Minibinder design against a Rhizobiaceae MmcQ/YjbR protein

The target was an MmcQ/YjbR family DNA-binding protein from Rhizobiaceae, possibly a single domain of it. The binder was a helical miniprotein of 82 residues.

Target sequence: MRTEDLEKRALGLPGAVESAHFGKRDFRVGNRIFMSLPEAGRAVVKFTPDQQKLFLETEPGVCAAVPGGWGLKGWTSVYFADADEDIIGHVMDTAWRNVAPKTLIKTTAGD

Starting binder: QPKKISEEALDAFEDQIVEAFEQKVEEEMKENPNISEEEIEELGREAFERIVEENGYTPDSFDKEDSDEFIEEFAMLYMMSR

The predicted pose of the binder on its target:
Amino acid sequence: MRTEDLEKRALGLPGAVESAHFGKRDFRVGNRIFMSLPEAGRAVVKFTPDQQKLFLETEPGVCAAVPGGWGLKGWTSVYFADADEDIIGHVMDTAWRNVAPKTLIKTTAGD
Amino acid sequence: QPKKISEEALDAFEDQIVEAFEQKVEEEMKENPNISEEEIEELGREAFERIVEENGYTPDSFDKEDSDEFIEEFAMLYMMSR
């Protein structure tokens, strides 16, 4: 999956906007980051620990915990270059739902 | 009850907090190049509190879970972006 395809999918999520801090791009909803791009070929998202455990077990070639204590809190590296687009879509949807405003989630789910 | 950080308040302060945090971490790393994640987050907490107070709020008026998540987020991004 190319970086431009990743960006297009991220910006297709409801309320998603692109921003940057520290010279690196990130993607936000409700001004909360759901995905960052610290380097080429690697994204970072935050999962709950239970979500992270599931993705690490099912997608070990795509997802890896960030080193140290941040990884223990659910911060997860996503190696998207050789990953299936459906897997990356699942990763983004999960991360987006974790931070999206509740009103936006309800509208998307069809109140 | 403590207020949840609103998107508008967070937008107004975020750049100031991030700038203050970056400066504090850079100064600290001159003396402590092996700074820990916990120390980085503490510097983030200090930056948050200073800027919030300078803008006329008390840090206790914000939901602690929301401010903790906000600080963790930009602390992690700073270290991953170096």

The target's site combined aromatic and aliphatic residues (His21, Phe22, Ile33, Pro38, Val44, Val66, Trp70, Trp75) with basic ones (Lys24, Arg28, Arg32, Lys46, Lys73), mostly on strands and loops. Every structure and binding outcome here was computed, and nothing was measured. All swaps were in the binder, and each mutant was compared with the parent sequence, meaning the best design up to that point.

The first mutant was Glu14→Met/Glu41→Gln. Glu14, in helix 1, had hydrogen-bonded to target His21 and formed a salt bridge with Arg28, while Glu41, in helix 2, had done likewise with target Trp70 and Lys73. Predicted binding was weaker. Met14 found no steady partner and Gln41 only rested against Trp70, so the loss of charge pairing was a likely cause.

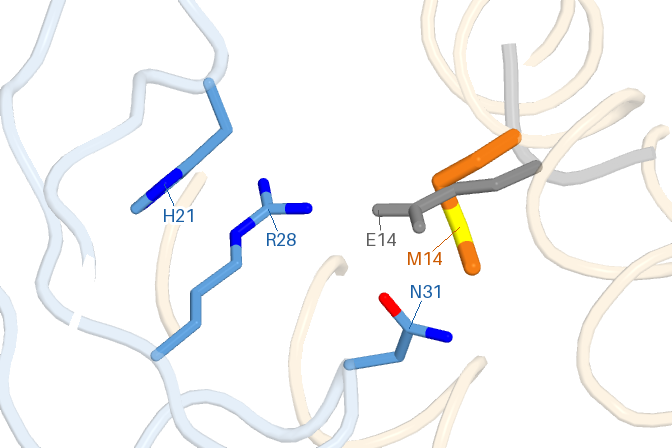
Glu14→Met near target His21, Arg28 and Asn31, with the old side chain gray, the new one orange and target residues blue. Here and below, any dashes link polar atoms that lie close in one sampled model; the discussion ignores those that don't recur across predictions.

Glu41→Val/Met76→Arg/Met79→Trp replaced that same Glu41 and two helix 3 methionines. Met76 had lain against target Val44, Trp70 and Trp75, and Met79 against Trp70. The mutant badly underperformed in silico, and no reliable complex emerged. A charged arginine in a hydrophobic patch was one plausible cause.

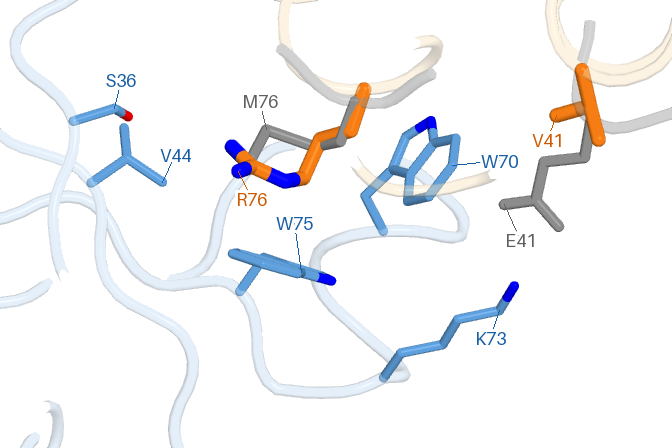
Met76→Arg/Glu41→Val with target Val44, Trp70, Lys73 and Trp75.

In Glu7→Lys/Glu69→Lys/Leu77→Lys/Tyr78→Phe, Glu7 had lacked a steady contact, Glu69 had paired with target Arg32, and Leu77 and Tyr78 had flanked target Phe22. Predicted binding was much weaker, and the binder's placement became uncertain. Lys69 may have repelled Arg32, and Lys77 probably suited an aromatic neighbor less well than leucine.

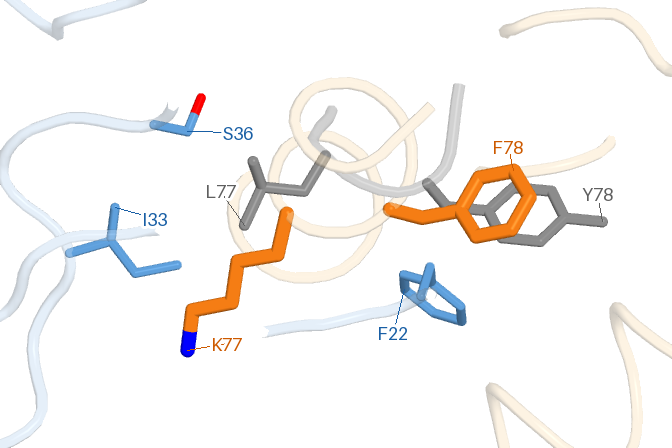
Leu77→Lys/Tyr78→Phe beside target Phe22, Ile33 and Ser36.

Glu14→Ala/Asp15→Ser/Tyr78→Ala changed the partner of target His21 and Arg28, an aspartate that grazed His21, and the tyrosine beside target Phe22. The predicted effect was strongly negative, with no dependable binding mode. The small replacements presumably gave up both charge pairing and aromatic packing.

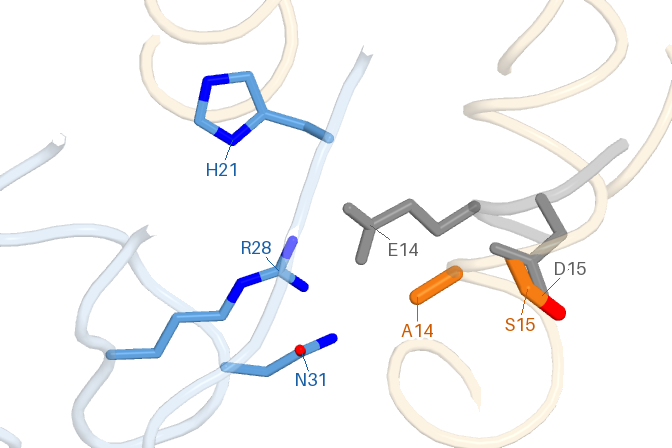
Glu14→Ala/Asp15→Ser near target His21, Arg28 and Asn31.

Leu10→His/Glu14→His/Glu37→Lys/Glu73→Asp involved all three helices. Leu10 had brushed target Asn31, Glu14 had engaged His21 and Arg28, Glu37 had hydrogen-bonded to the target backbone at Gly69 and Trp70, and Glu73 had leaned on target Ile33 and Trp75. The combination was predicted to impair binding severely and gave no trustworthy pose. Losing acidic groups opposite a basic surface may have contributed.

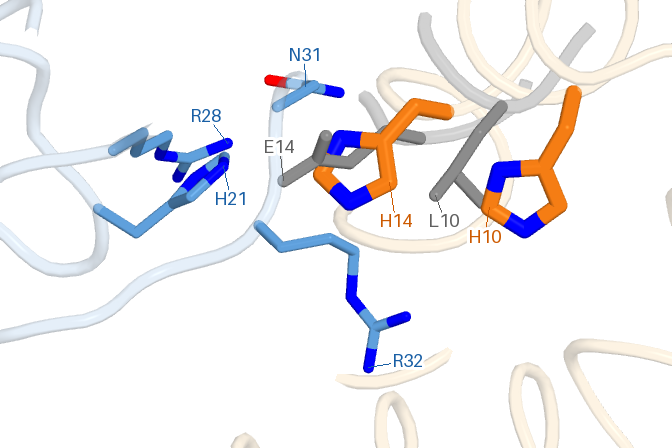
Glu14→His/Leu10→His, laid onto the parent's pose, with target His21, Arg28, Asn31 and Arg32.

Next came Glu72→His/Leu77→Lys. Glu72, in helix 3, had formed salt bridges with target Lys46 and Lys73 and a hydrogen bond with Trp75, while Leu77 had touched target Phe22. Predicted binding was far weaker, and the docking was unresolved. A mostly neutral histidine would be a poor partner for lysines, though Lys77 could equally have been responsible.

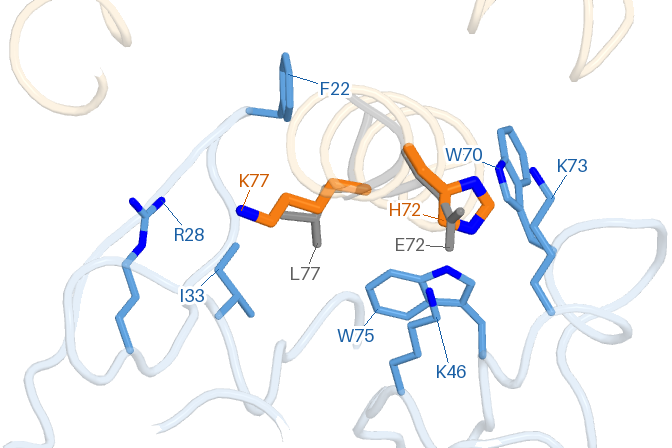
Leu77→Lys/Glu72→His, laid onto the parent's pose, with target Phe22, Ile33, Lys46, Lys73 and Trp75.

Glu72→Trp/Ala75→Leu/Tyr78→Ser altered the same glutamate, an alanine at the edge of target Trp70, and the tyrosine against target Phe22. This mutant underperformed by a wide margin in silico and could not be placed reliably. Tryptophan probably added bulk where a negative charge had fitted, and serine offered Phe22 little surface.

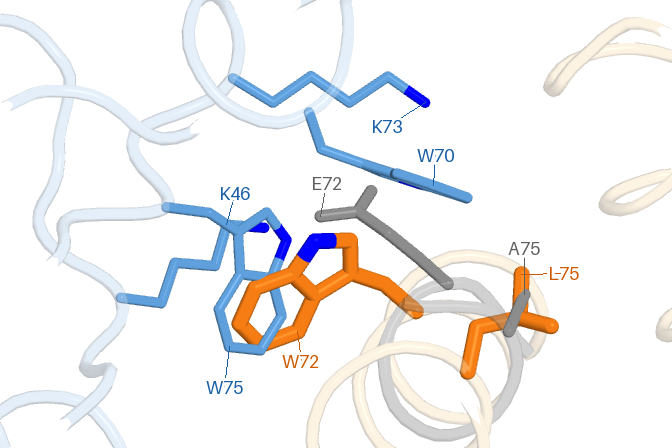
Glu72→Trp/Ala75→Leu, laid onto the parent's pose, with target Lys46, Trp70, Lys73 and Trp75.

In Asp11→Leu/Glu69→Ala/Glu72→Val/Tyr78→Val, Asp11 had skimmed target Asn31, the glutamates had paired with target Arg32, Lys46 and Lys73, and Tyr78 had met Phe22. The predicted effect was large and negative, leaving no credible complex. Stripping several acids at once likely removed much of the attraction to the site.

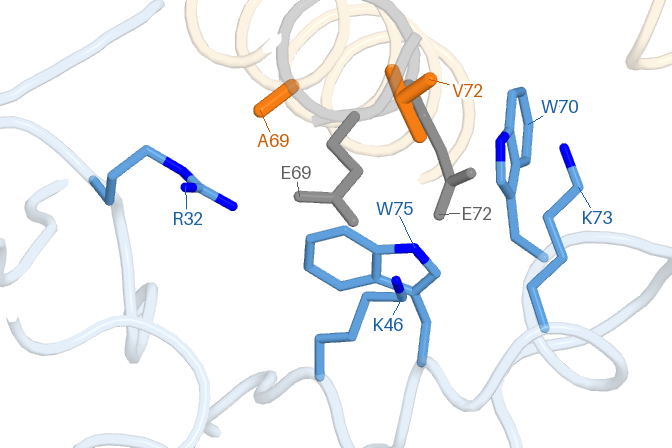
Glu72→Val/Glu69→Ala facing target Arg32, Lys46, Lys73 and Trp75.

Asp15→Arg/Glu72→Lys/Glu73→Asp replaced residues that had lain, respectively, just within reach of target His21, between target Lys46 and Lys73, and against target Ile33 and Trp75. Predicted binding was again much weaker, without a settled pose. Repulsion between Lys72 and the target's lysines was a reasonable suspect.

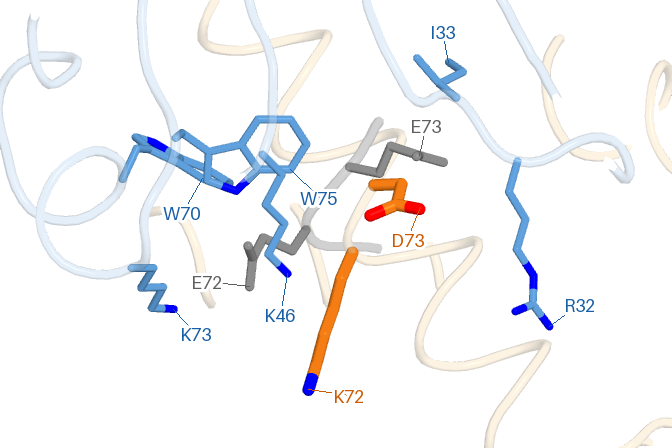
Glu72→Lys/Glu73→Asp among target Arg32, Ile33, Lys46, Lys73 and Trp75.

Met76→Phe/Met80→Ile exchanged two helix 3 methionines, the first in contact with target Val44, Trp70 and Trp75, the second with Val66. Predicted binding was stronger, and this mutant became the parent sequence. Phe76 kept the old partners and also reached Val66, while Ile80 settled against target Pro38 and Val44. Binder Leu77 gained contact with target His21 as Glu14 lost it. The stiffer hydrophobic side chains probably filled the patch better, although their separate contributions were unknown.

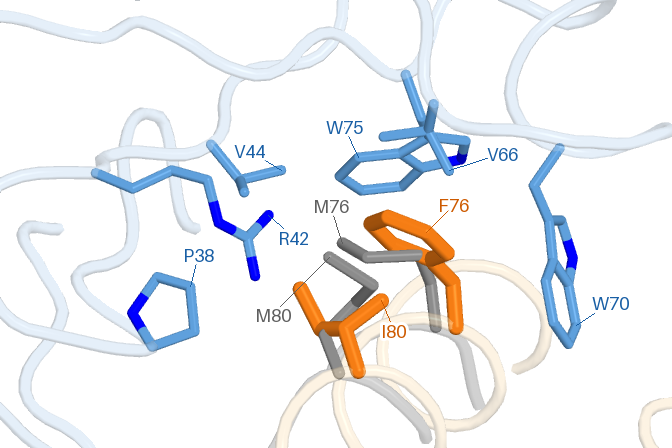
Met76→Phe/Met80→Ile with target Pro38, Val44, Val66, Trp70 and Trp75.

Glu7→Lys/Glu69→Asn/Ala75→Val/Met79→Ile followed. In the new parent, Glu7 had touched target Gly30 and Glu69 had no steady partner, while Ala75 had grazed target Trp70 and Met79 had rested on it. The mutant outperformed the parent in silico and replaced it. Lys7 hydrogen-bonded to the Gly30 backbone, Lys7 and Asn69 lay against target Arg32, and Val75 and Ile79 both met Trp70. Elsewhere, Glu14 regained its hydrogen bond to His21 and Glu37 lost its bonds to the target backbone. Fuller cover of Trp70 and the new bond to Gly30 may both have helped. Lys7 had also appeared in an earlier, poorly predicted mutant, so that loss more likely came from its companions.

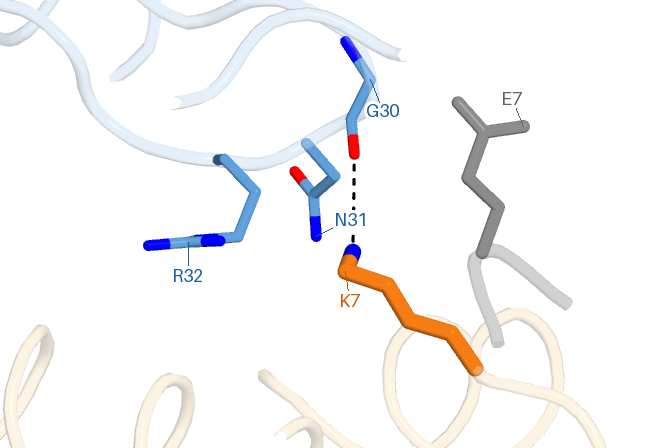
Glu7→Lys near target Gly30, Asn31 and Arg32, with the old binder laid onto the new pose.

In Glu37→Asp/Tyr78→Trp, the glutamate had hydrogen-bonded to target Trp70 and the tyrosine had lain against target Phe22. Predicted binding was essentially unchanged, so the parent stayed. Asp37 kept the hydrogen bond and added some packing with Trp70, and Trp78 still met Phe22. Each swap seemingly preserved the chemistry that mattered.

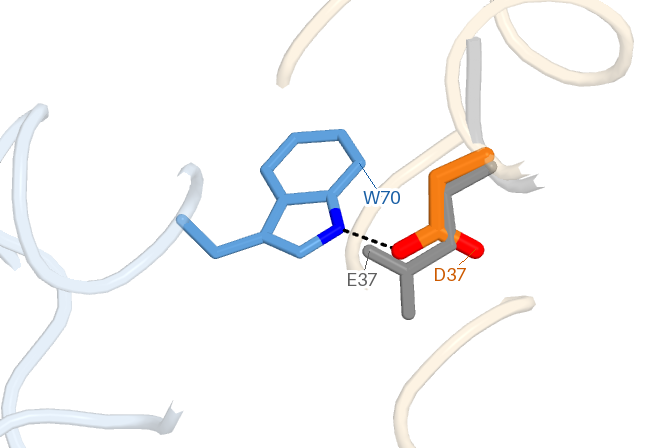
Glu37→Asp beside target Trp70.

Glu8→Ala/Arg82→Gln changed a helix 1 residue and the C-terminal one, neither in steady contact with the target. The predicted effect was neutral, and the swaps were not kept. The new residues also stayed clear of the target. Binder Glu14 lost its hydrogen bond to target His21 and Leu77 its contact there, at no evident cost.

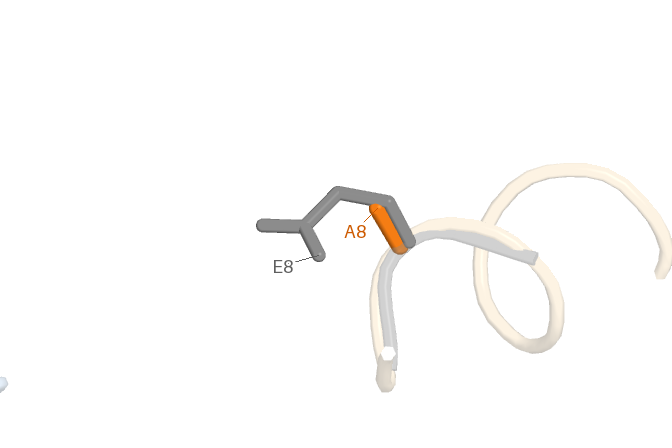
Glu8→Ala, with no target residue close enough to be drawn.

In Lys7→Tyr/Asp11→Ile/Val18→Asn/Ser81→Glu, Lys7 and Asp11 had hydrogen-bonded to target Gly30 and Asn31, Val18 had sat against target His21 and Phe22, and Ser81 had touched target Lys24. The set was predicted to impair binding greatly. Tyr7 and Ile11 touched Asn31 but made no hydrogen bonds, Asn18 retained only Phe22, and Glu81 met Lys24 and Pro38 without a salt bridge. Binder Glu14 also lost its hydrogen bonds. A new salt bridge from binder Asp66 to target Arg32 apparently could not offset the loosening of helix 1.

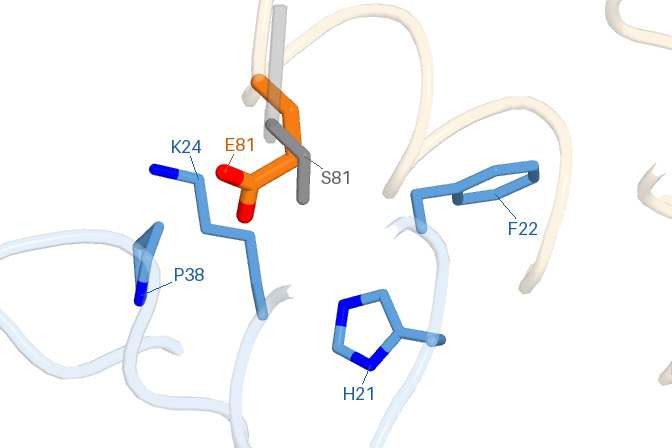
Ser81→Glu near target His21, Phe22, Lys24 and Pro38.

Glu14→Thr/Val18→His/Ile80→Met altered the partner of target His21, Arg28 and Asn31, the valine against His21 and Phe22, and the isoleucine against Pro38 and Val44. Predicted binding was far weaker. Thr14 hardly reached the target and His18 touched only Phe22, while binder Lys7 lost its contacts and Glu41 its salt bridge. Met80 kept the isoleucine's partners, which pointed to helix 1 as the likelier source of the loss.

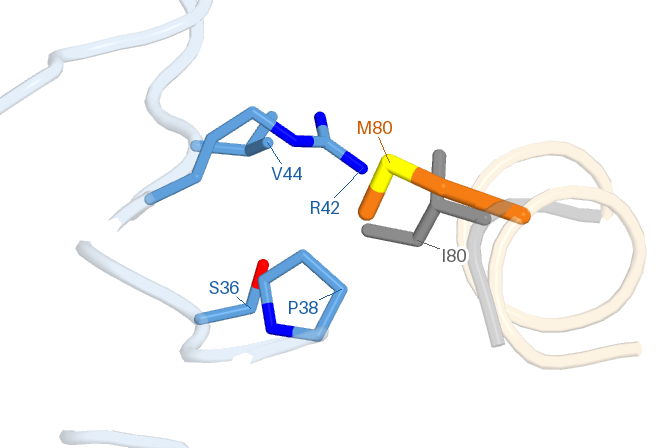
Ile80→Met with target Ser36, Pro38, Arg42 and Val44.

In Glu19→Leu/Met29→Lys/Glu41→Met, only Glu41 had steadily contacted the target, lying against Trp70 and pairing with Lys73. The mutant heavily underperformed in silico, and its pose was uncertain. Methionine could not keep the salt bridge, though the helix 1 swaps might also have disturbed the binder's fold.

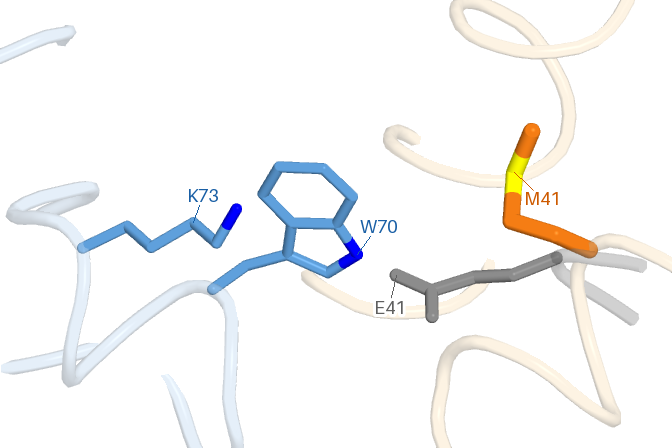
Glu41→Met beside target Trp70 and Lys73.

Glu37→Asp/Pro59→Val paired a swap at the hydrogen-bond partner of target Trp70 with one at a loop proline away from the interface. Predicted binding was about the same, and the parent was retained. Asp37 kept the bond, Val59 found no partner, and binder Lys7 slipped off target Arg32. Either acid seemed adequate at position 37.

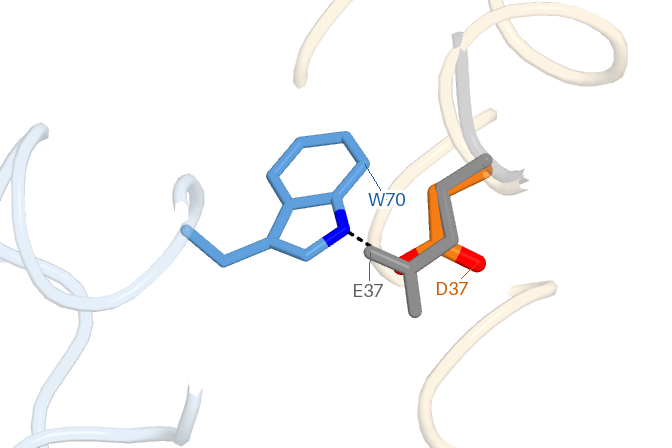
Glu37→Asp next to target Trp70.

In Phe13→Leu/Glu37→Asp/Tyr78→Trp, Phe13 of helix 1 had made no steady target contact, Glu37 had bonded to target Trp70, and Tyr78 had touched target Phe22. The swaps were predicted to improve binding and were carried forward. Asp37 and Trp78 made the same contacts as in the neutral mutant that carried only those two, so Leu13 made the difference in this background. It had no steady target contact either, and the interface did not explain the gain. Altered packing within the binder was one possibility.

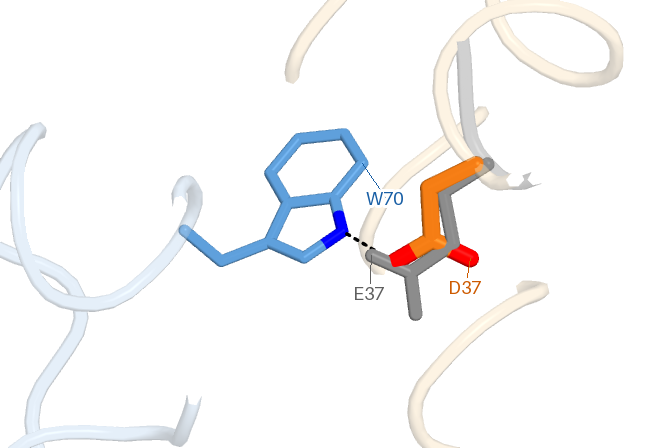
Glu37→Asp alongside target Trp70.

In Glu22→Leu/Asp37→Met/Asn69→Asp/Glu72→Met, the old residues had contacted target Phe22, Trp70, Arg32, and Lys46 with Trp75, respectively. The predicted effect was sharply negative. Leu22 still met Phe22, but Met37 lost Trp70, Asp69 only skirted Arg32 and Lys46, and Met72 traded its polar bonds for contact with Trp70. Binder Lys7 lost its bond to Gly30 and sat near the like-charged Arg32. Hydrophobic contact apparently could not replace the lost polar interactions.

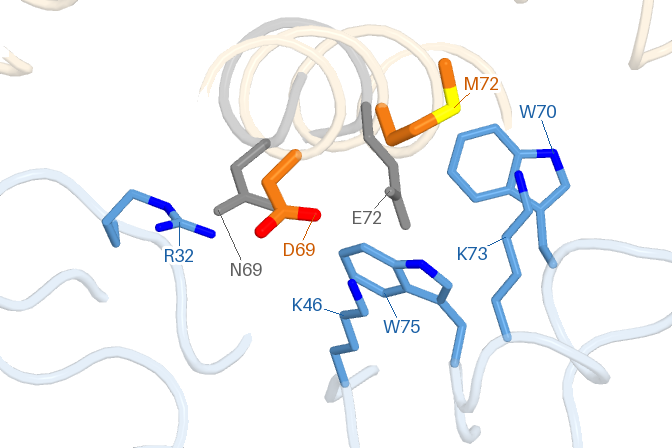
Glu72→Met/Asn69→Asp with target Arg32, Lys46, Trp70, Lys73 and Trp75.

The best design overall carried Glu7→Lys/Phe13→Leu/Glu37→Asp/Glu69→Asn/Ala75→Val/Met76→Phe/Tyr78→Trp/Met79→Ile/Met80→Ile. Its predicted binding was far stronger than that of the starting binder, and its interface was modelled with confidence.

Final binder: QPKKISKEALDALEDQIVEAFEQKVEEEMKENPNISDEEIEELGREAFERIVEENGYTPDSFDKEDSDNFIEEFVFLWIISR

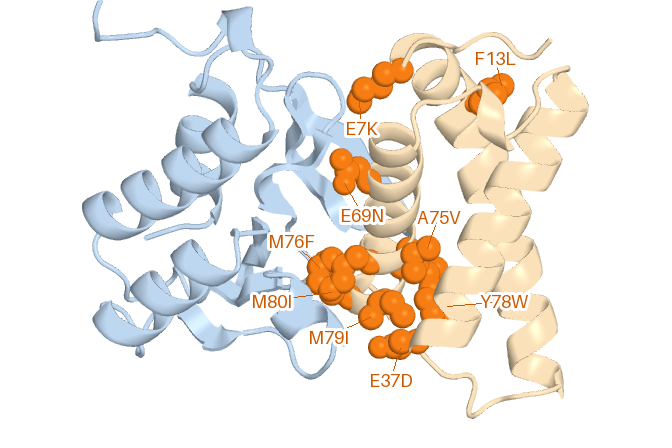
The final complex, with the target pale blue, the binder pale orange and side chains that differ from the start as orange spheres.

The predictions favored a hydrophobic face on helix 3. Binder Phe76 lay against target Val44, Val66, Trp70 and Trp75, Ile80 covered Pro38 and Val44, and Val75 and Ile79 met Trp70. Target Phe22 was surrounded by binder Val18, Phe21, Glu22, Leu77 and an aromatic at 78, where tyrosine and tryptophan both served.

Around this core, the predictions favored acids: binder Glu14 for target Arg28, Glu41 for Lys73, Glu72 for Lys46 and Trp75, Glu73 for Arg32, and Asp or Glu at 37 for Trp70. Binder Lys7 and Asp11 supplied hydrogen bonds to target Gly30 and Asn31, neutral Asn69 sufficed beside Arg32, and leucine was preferred at 13, off the interface.

The changes to avoid were replacing binder Glu14, Glu41 or Glu72, putting a positive charge at 76 or 77, making 18 polar, and shrinking 78 to a small side chain. Each always came with weaker predicted binding, but always alongside other swaps, so its individual cost remained an inference.